The target is the type VII toxin-antitoxin system MntA family adenylyltransferase antitoxin.

Target sequence: MARTAHTPGLINIEPFIPALLKYFANNNDITAAYLYGSYGTGAQTPLSDVDLGILLTQGVKRTLIKQMEIESDIAGICRNDDINVLILNDGPVLLQFKVISTGRLLYERDPHTVNNFQEIFYPRSIF

Starting minibinder sequence: STEPGVQAALASLRLWYRTGDLPIRDVTDAMKKVLLYLKGQDRAAVKDFKRRIKEVIRESKAWNAAQALRNQ

The two are predicted to dock like this:
């Protein structure tokens, strides 16, 4: 049975959350951040990646480079490259809904922005 | 990965970061094409390419910071 040089391990994200919140607060391109996927639900295993959903501020150019820069910064803070960043502004609707309905909201710069984003999926007539 | 597309995309990203000489659209399109190709082949290859992208970003930011100090 082949072994990798670096066995995957369970990432303990909780000690890094204060540093992540400081990063989000200091990066005006980011208006909200969600922890989702298995780490968002507590179902993580040693093979799980940490999935973060990022809502960019209006007017920020939404490029793959911007996504990878944010991912690189977060991986540095968490000291782990098993980090995935999803830019929520342009993502598939079903994935956006999964993030907001099952994820953990870590950071919001402006409650109105988060409310407006979530209303795309919960229209006023959903009663 | 030693595939020419991977190396070309990483080189173009490095060049853009350090000089700005390439249009950002050309760099991101090259990276997207590689990601789409690898996604159809091997998930481990996608993770490896993303790791290499992050390395280029970190190295290029450090290089730019060092250059800014030398020019002051």
């Amino acid at each position: 049975m082949a072994r990798t040089a670096h066995t995957p391990g369970l990432i303990n994200i909780e000690p890094f959350i204060p540093a992540l919140l400081k990063y989000f607060a200091n990066n005006n391109d980011i208006t909200a951040a969600y922890l989702y996927g298995s780490y968002g639900t507590g179902a993580q295993t040693p093979l799980s990646d940490v999935d973060l959903g990022i809502l960019l501020t209006q007017g920020v150019k939404r490029t793959l480079i911007k996504q990878m820069e944010i991912e690189s910064d977060i991986a540095g803070i968490c000291r782990n490259d098993d980090i995935n960043v999803l830019i929520l502004n342009d993502g598939p609707v079903l994935l956006q809904f999964k993030v907001i309905s099952t994820g953990r909201l870590l950071y919001e710069r402006d409650p109105h922005t988060v409310n407006n984003f979530q209303e795309i999926f919960y229209p006023r007539s959903i009663f | 990965s030693t595939e020419p597309g991977v190396q070309a995309a990483l080189a173009s990203l490095r060049l853009w970061y350090r000089t700005g000489d390439l249009p950002i659209r050309d760099v991101t399109d090259a990276m997207k094409k590689v990601l789409l190709y690898l996604k159809g082949q091997d998930r481990a290859a996608v993770k490896d390419f993303k790791r290499r992208i992050k390395e280029v970003i970190r190295e290029s930011k450090a290089w730019n910071a060092a250059q800014a100090l030398r020019n002051q």

Nothing here rests on binding measurements; every structure and outcome is a computed prediction.

## Variant 1

What follows from mutating binder lysine 50 to leucine and lysine 61 to glutamate?

Prediction: Predicted affinity falls sharply, and the starting sequence remains the working design. Originally, Lys50 forms a salt bridge with target Glu71 and a hydrogen bond with Asn84, while Lys61 pairs with target Asp73. The variant cannot be placed reliably, perhaps because it suits this acidic surface less well.

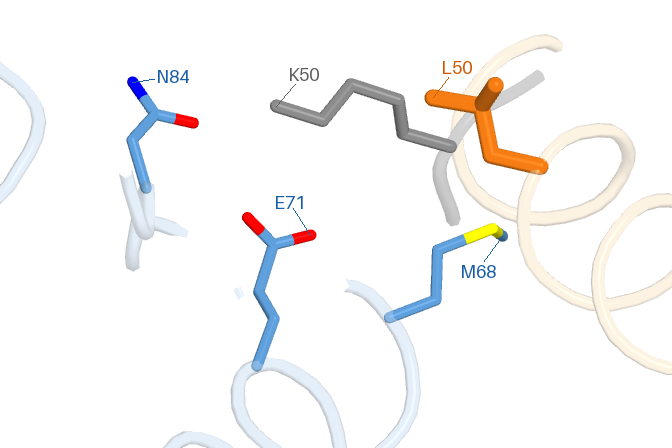
Lysine 50 to leucine, with the old side chain gray, the new one orange, and target Met68, Glu71 and Asn84 blue. These views use one predicted model apiece and draw its polar contacts as dashes; some don't hold up in repeat predictions, and the text doesn't count them.

## Variant 2

How does the binder respond to tyrosine 37 to phenylalanine and glutamate 55 to alanine?

Prediction: Predicted binding is improved, and both mutations enter the working design. Neither position holds a steady target contact before or after, though binder Val27 now meets target Ile65. Removing a negative charge may help against an acidic partner, but neither mutation is tested alone.

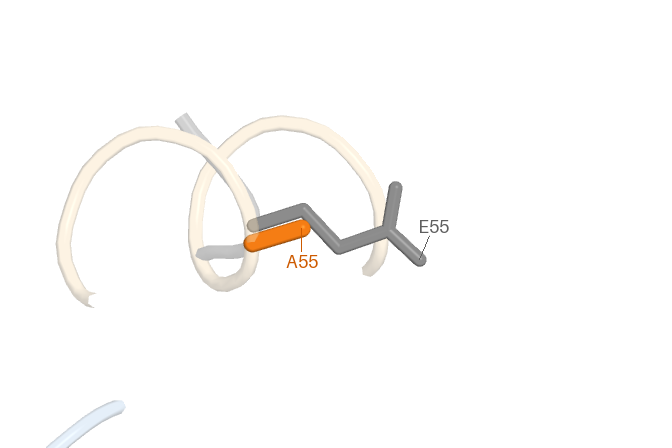
Glutamate 55 to alanine, with no target residue near enough to draw.

## Variant 3

What do lysine 32 to leucine and aspartate 48 to glutamate do?

Prediction: Predicted binding is essentially unchanged, so neither is kept. Binder residue 32 only grazes target Leu64 in either form, and residue 48 stays acidic and outside the interface.

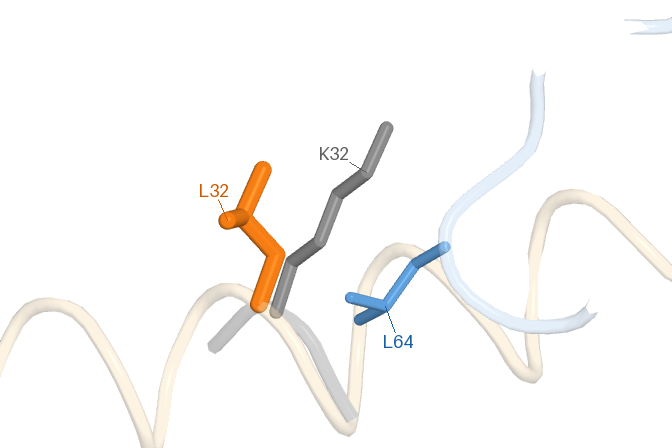
Lysine 32 to leucine beside target Leu64.

## Variant 4

What happens with leucine 35 to alanine and isoleucine 53 to valine?

Prediction: Predicted affinity falls, and the pair is dropped. Ala35 loses the leucine's contact with target Leu64, while Val53 still rests against target Met68. Both side chains are smaller and probably cover this hydrophobic patch less fully.

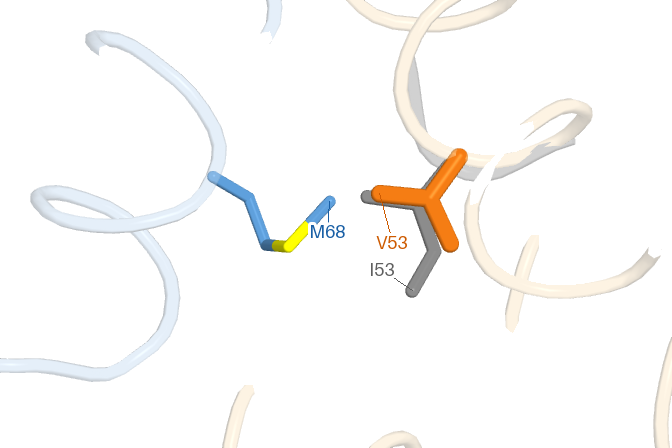
Isoleucine 53 to valine beside target Met68.

## Variant 5

How do leucine 35 to phenylalanine and lysine 54 to leucine fare?

Prediction: Predicted binding is reduced, so the working design stands. Phe35 preserves the contact with target Leu64. Leu54 still touches target Ser72 but gives up the lysine's packing against Met68, salt bridge to Glu71 and hydrogen bond to the Asp81 backbone. Those losses are the likelier cause.

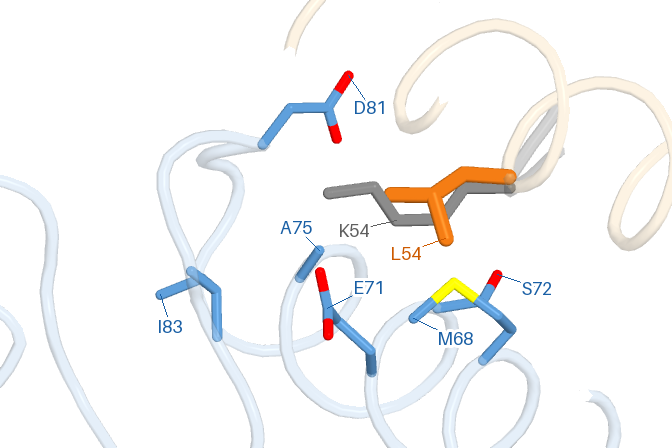
Lysine 54 to leucine near target Met68, Glu71, Ser72 and Asp81.

## Variant 6

What comes of tryptophan 16 to tyrosine and tryptophan 63 to arginine?

Prediction: Predicted affinity rises, and both are carried forward. The smaller ring of Tyr16 still lies against target Ile65, and binder residue 63 has no lasting contact in either form. Binder Ile24 gains packing with target Thr63, and binder Thr28 with Leu64, suggesting that the binder's second helix sits more snugly.

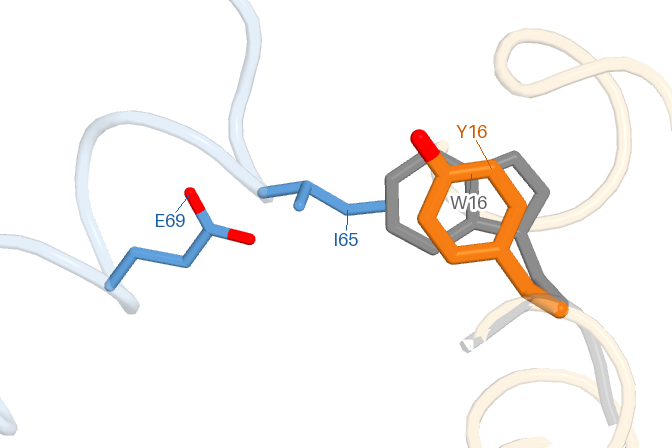
Tryptophan 16 to tyrosine near target Ile65 and Glu69.

## Variant 7

What if lysine 32 to leucine accompanies lysine 61 to methionine?

Prediction: Predicted binding is greatly reduced, and the variant is set aside. Binder Lys32 normally touches target Leu64, and binder Lys61 lies against Glu69 and pairs with Asp73. No dependable arrangement emerges for the variant. Leu32 is tolerated in variant 3, so suspicion falls on the uncharged Met61.

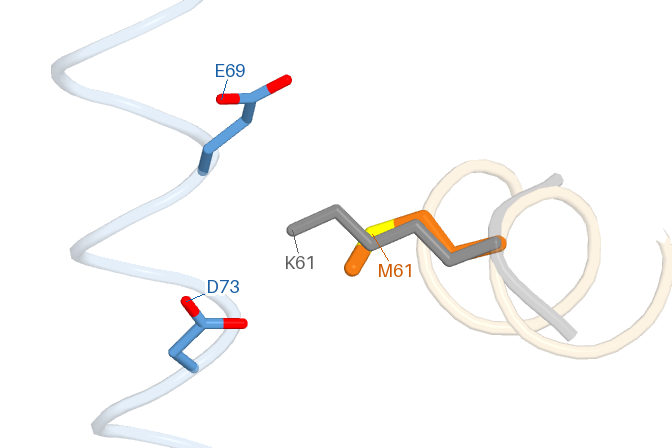
Lysine 61 to methionine, overlaid on the earlier design's pose, near target Glu69 and Asp73.

## Variant 8

What is the effect of valine 27 to glutamate and alanine 30 to glycine?

Prediction: Predicted affinity falls, and neither is retained. Glu27 loses the valine's contact with target Ile65, and binder Ile24 leaves target Thr63. Binder residue 30 stays clear of the target, but flexible glycine may weaken its helix. A negative charge near the hydrophobic patch may also be costly.

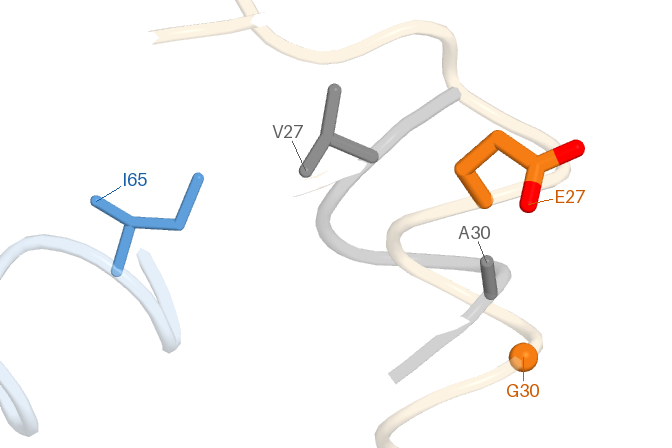
Valine 27 to glutamate and alanine 30 to glycine, with target Ile65.

## Variant 9

How does aspartate 48 to glutamate combine with lysine 61 to leucine?

Prediction: Predicted affinity holds about level, and the working design stays. Binder residue 48 remains out of contact. Leu61 lets go of target Glu69 and Asp73, so the salt bridge there is not indispensable. A new hydrogen bond from binder Arg58 to target Ser72 may compensate.

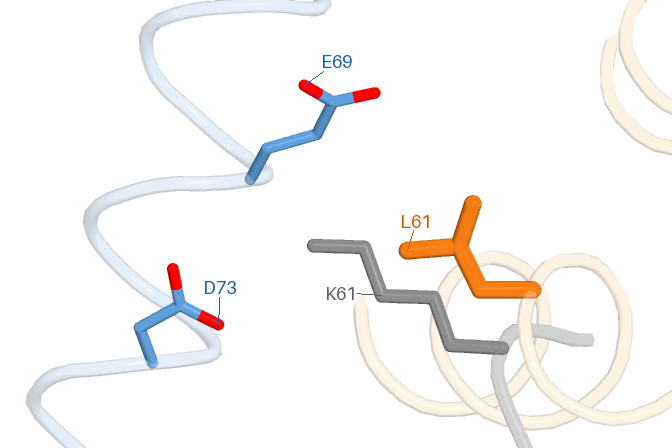
Lysine 61 to leucine near target Glu69 and Asp73.

## Variant 10

What results from isoleucine 57 to leucine and lysine 61 to asparagine?

Prediction: Predicted affinity falls steeply, and both are discarded. Leu57 keeps the packing against target Met68, Glu69 and Ser72, while Asn61 merely brushes Asp73. Since variant 9 tolerates losing that salt bridge, the contacts do not fully explain the drop.

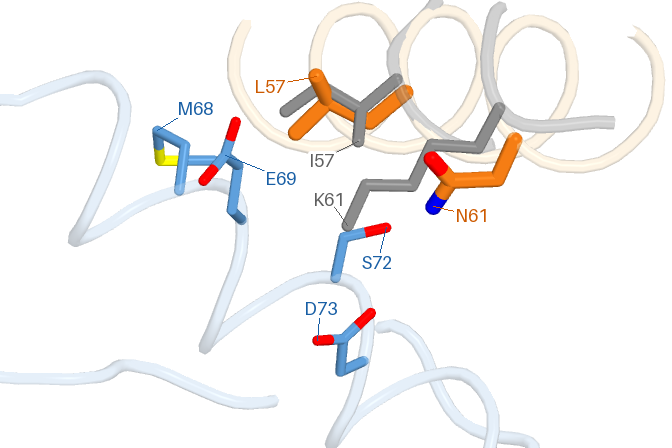
Isoleucine 57 to leucine and lysine 61 to asparagine, with target Met68, Glu69, Ser72 and Asp73.

## Variant 11

What about valine 27 to histidine with lysine 32 to leucine?

Prediction: Predicted binding is improved, making this the working design. His27 leaves target Ile65, and Leu32 only skims Leu64 and Ile65. Binder Ile24 and Thr28 lose some packing, but binder Asp29 now settles against target Thr63 and Leu64 and hydrogen-bonds to the Leu64 backbone. The gain may come from this rearranged grip of the second helix.

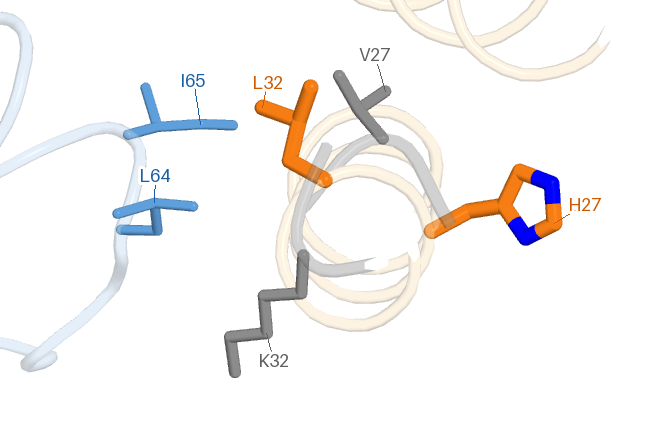
Lysine 32 to leucine and valine 27 to histidine, with target Leu64 and Ile65.

## Variant 12

Where do threonine 28 to glycine and lysine 54 to asparagine lead?

Prediction: A large fall in predicted affinity rules the pair out. Gly28 exchanges packing against target Ile65 for a faint touch on Leu64. Asn54 hydrogen-bonds with target Ser72 and Asp81 but loses the Glu71 salt bridge. The binder shifts, and its Asp29 loses the bond to the target's Leu64 backbone. The new hydrogen bonds apparently cannot repay these losses.

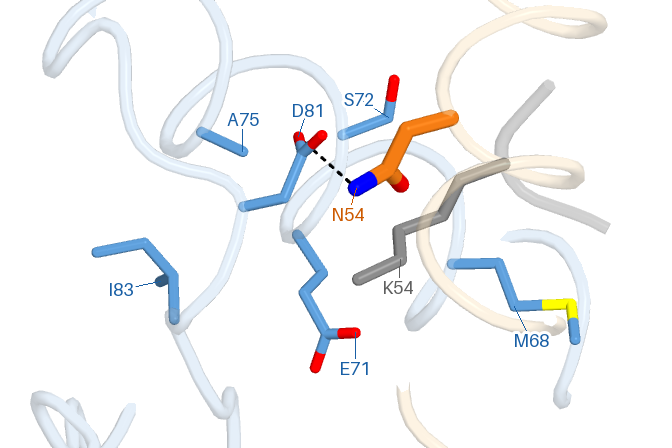
Lysine 54 to asparagine near target Glu71, Ser72 and Asp81.

## Variant 13

How does the design take leucine 13 to isoleucine and tyrosine 16 to phenylalanine?

Prediction: Predicted binding is about the same, and neither is adopted. Ile13 loses contact with target Ile65, while Phe16 packs against it where the tyrosine now only grazes it. One hydrophobic contact plausibly replaces the other.

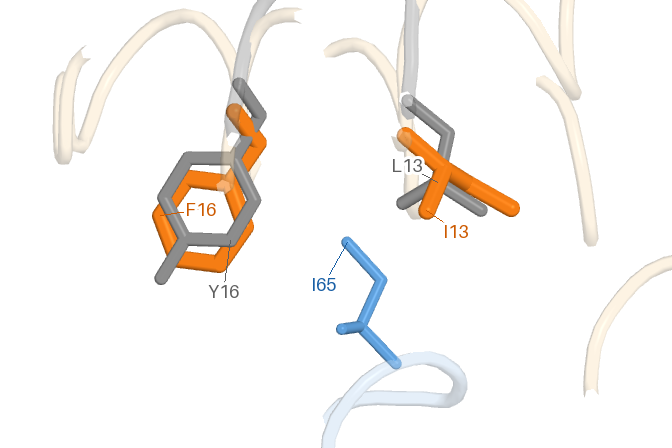
Tyrosine 16 to phenylalanine and leucine 13 to isoleucine, with target Ile65.

## Variant 14

What follows from proline 23 to aspartate and lysine 39 to methionine?

Prediction: Predicted affinity scarcely moves, and the working design stands. Neither of these second-helix positions engages the target before or after. Added packing elsewhere, against target Leu64 and Met68, brings no evident benefit.

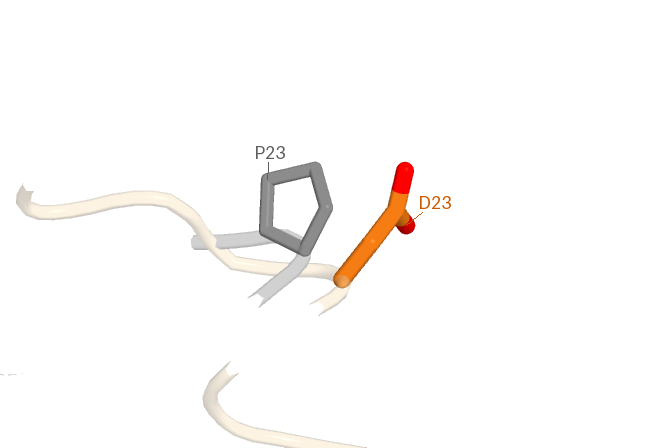
Proline 23 to aspartate, with no target residue close enough to show.

## Variant 15

What do leucine 36 to glutamine and lysine 61 to glutamate do together?

Prediction: Predicted binding is strongly reduced, so neither is kept. Polar Gln36 loses the leucine's packing against target Leu64. Glu61 replaces a salt bridge with a negative charge close to target Glu69 and Asp73. Repulsion is a reasonable inference and also fits variant 1, though both variants carry a second mutation.

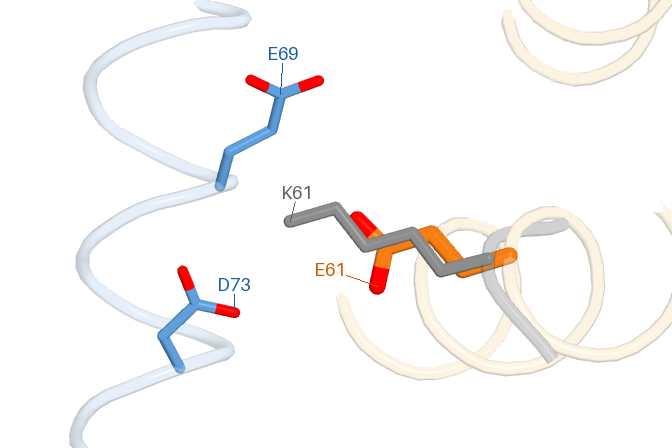
Lysine 61 to glutamate near target Glu69 and Asp73.

## Variant 16

How do leucine 13 to tyrosine and tyrosine 17 to tryptophan fare?

Prediction: Predicted affinity falls a long way, and the variant is dropped. Tyr13 still contacts target Ile65, but Trp17 hardly reaches Glu69 and loses the hydrogen bond to it. Binder Lys61 also stops packing against that glutamate. The missing bond, extra bulk on the first helix, or both may be responsible.

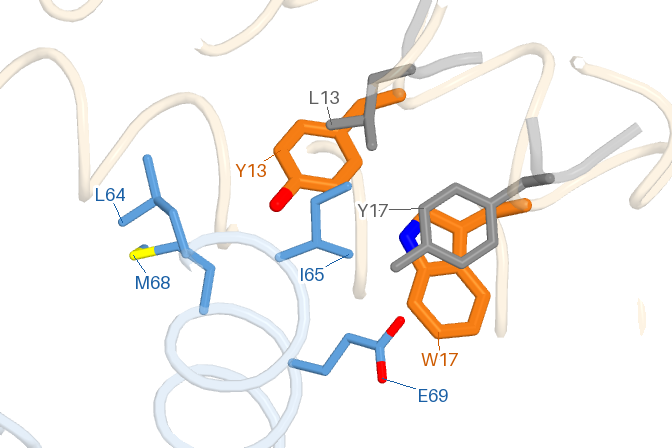
Leucine 13 to tyrosine and tyrosine 17 to tryptophan, with target Leu64, Ile65, Met68 and Glu69.

## Variant 17

What happens with tyrosine 17 to lysine and lysine 54 to tyrosine?

Prediction: Predicted binding is much reduced, leaving the working design in place. The mutations remove the binder side chains that hydrogen-bond to target Glu69 and form a salt bridge with Glu71. Those losses may be the cause, but the modelled complex is too uncertain to show what replaces them.

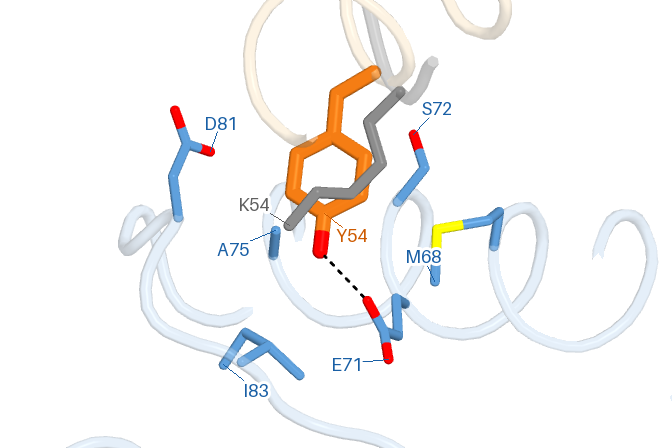
Lysine 54 to tyrosine near target Met68, Glu71, Ser72 and Asp81.

## Variant 18

What is the effect of leucine 36 to tyrosine and lysine 47 to histidine?

Prediction: Predicted binding is effectively unchanged, and the pair is not adopted. Tyr36 maintains the packing against target Leu64. His47 loses the salt bridges to target Asp49 and Asp82. These loop contacts may matter little, or gains such as a hydrogen bond from binder Lys50 to target Asn84 may offset them.

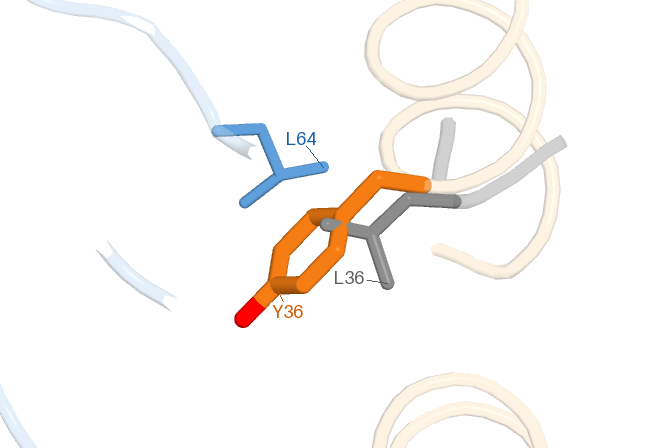
Leucine 36 to tyrosine beside target Leu64.

## The resulting design

Variant 11 is the best overall, with predicted binding greatly improved over the start. It carries tryptophan 16 to tyrosine, valine 27 to histidine, lysine 32 to leucine, tyrosine 37 to phenylalanine, glutamate 55 to alanine and tryptophan 63 to arginine.

Final sequence: STEPGVQAALASLRLYYRTGDLPIRDHTDAMLKVLLFLKGQDRAAVKDFKRRIKAVIRESKARNAAQALRNQ

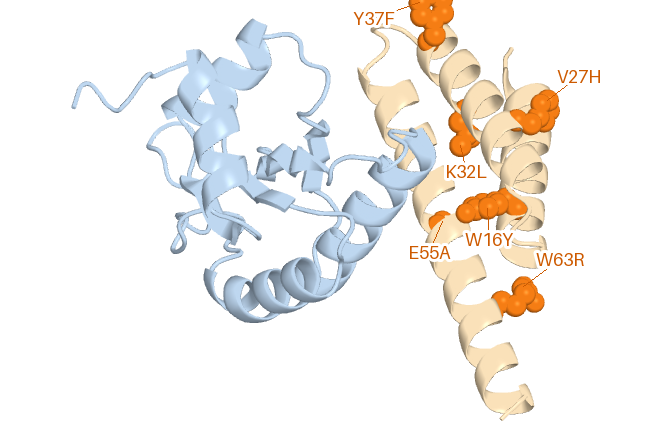
The final complex, with the target pale blue, the binder pale orange and side chains that differ from the start as orange spheres.

## What the target wants

The predictions favor hydrophobic cover for target Leu64, Ile65 and Met68, supplied largely by binder Leu13, Thr28, Leu36, Ile53 and Ile57. Beside this patch, binder Asp29 hydrogen-bonds to the target backbone.

They also favor hydrogen-bond donors and long, positive side chains facing the target's acids: binder Tyr17 at Glu69, Lys54 at Glu71, Arg58 at Asp81 and Lys61 at Asp73. Leucine is tolerated at binder position 61, as is histidine at 47. The gains come from mutations at the edge of the interface or outside it.

Because mutations come in pairs, individual blame is uncertain. Still, the predictions argue against glutamate, methionine or asparagine at binder position 61, replacing Tyr17 or Lys54, shrinking Leu35 and Ile53 together, and putting glycine into the second helix.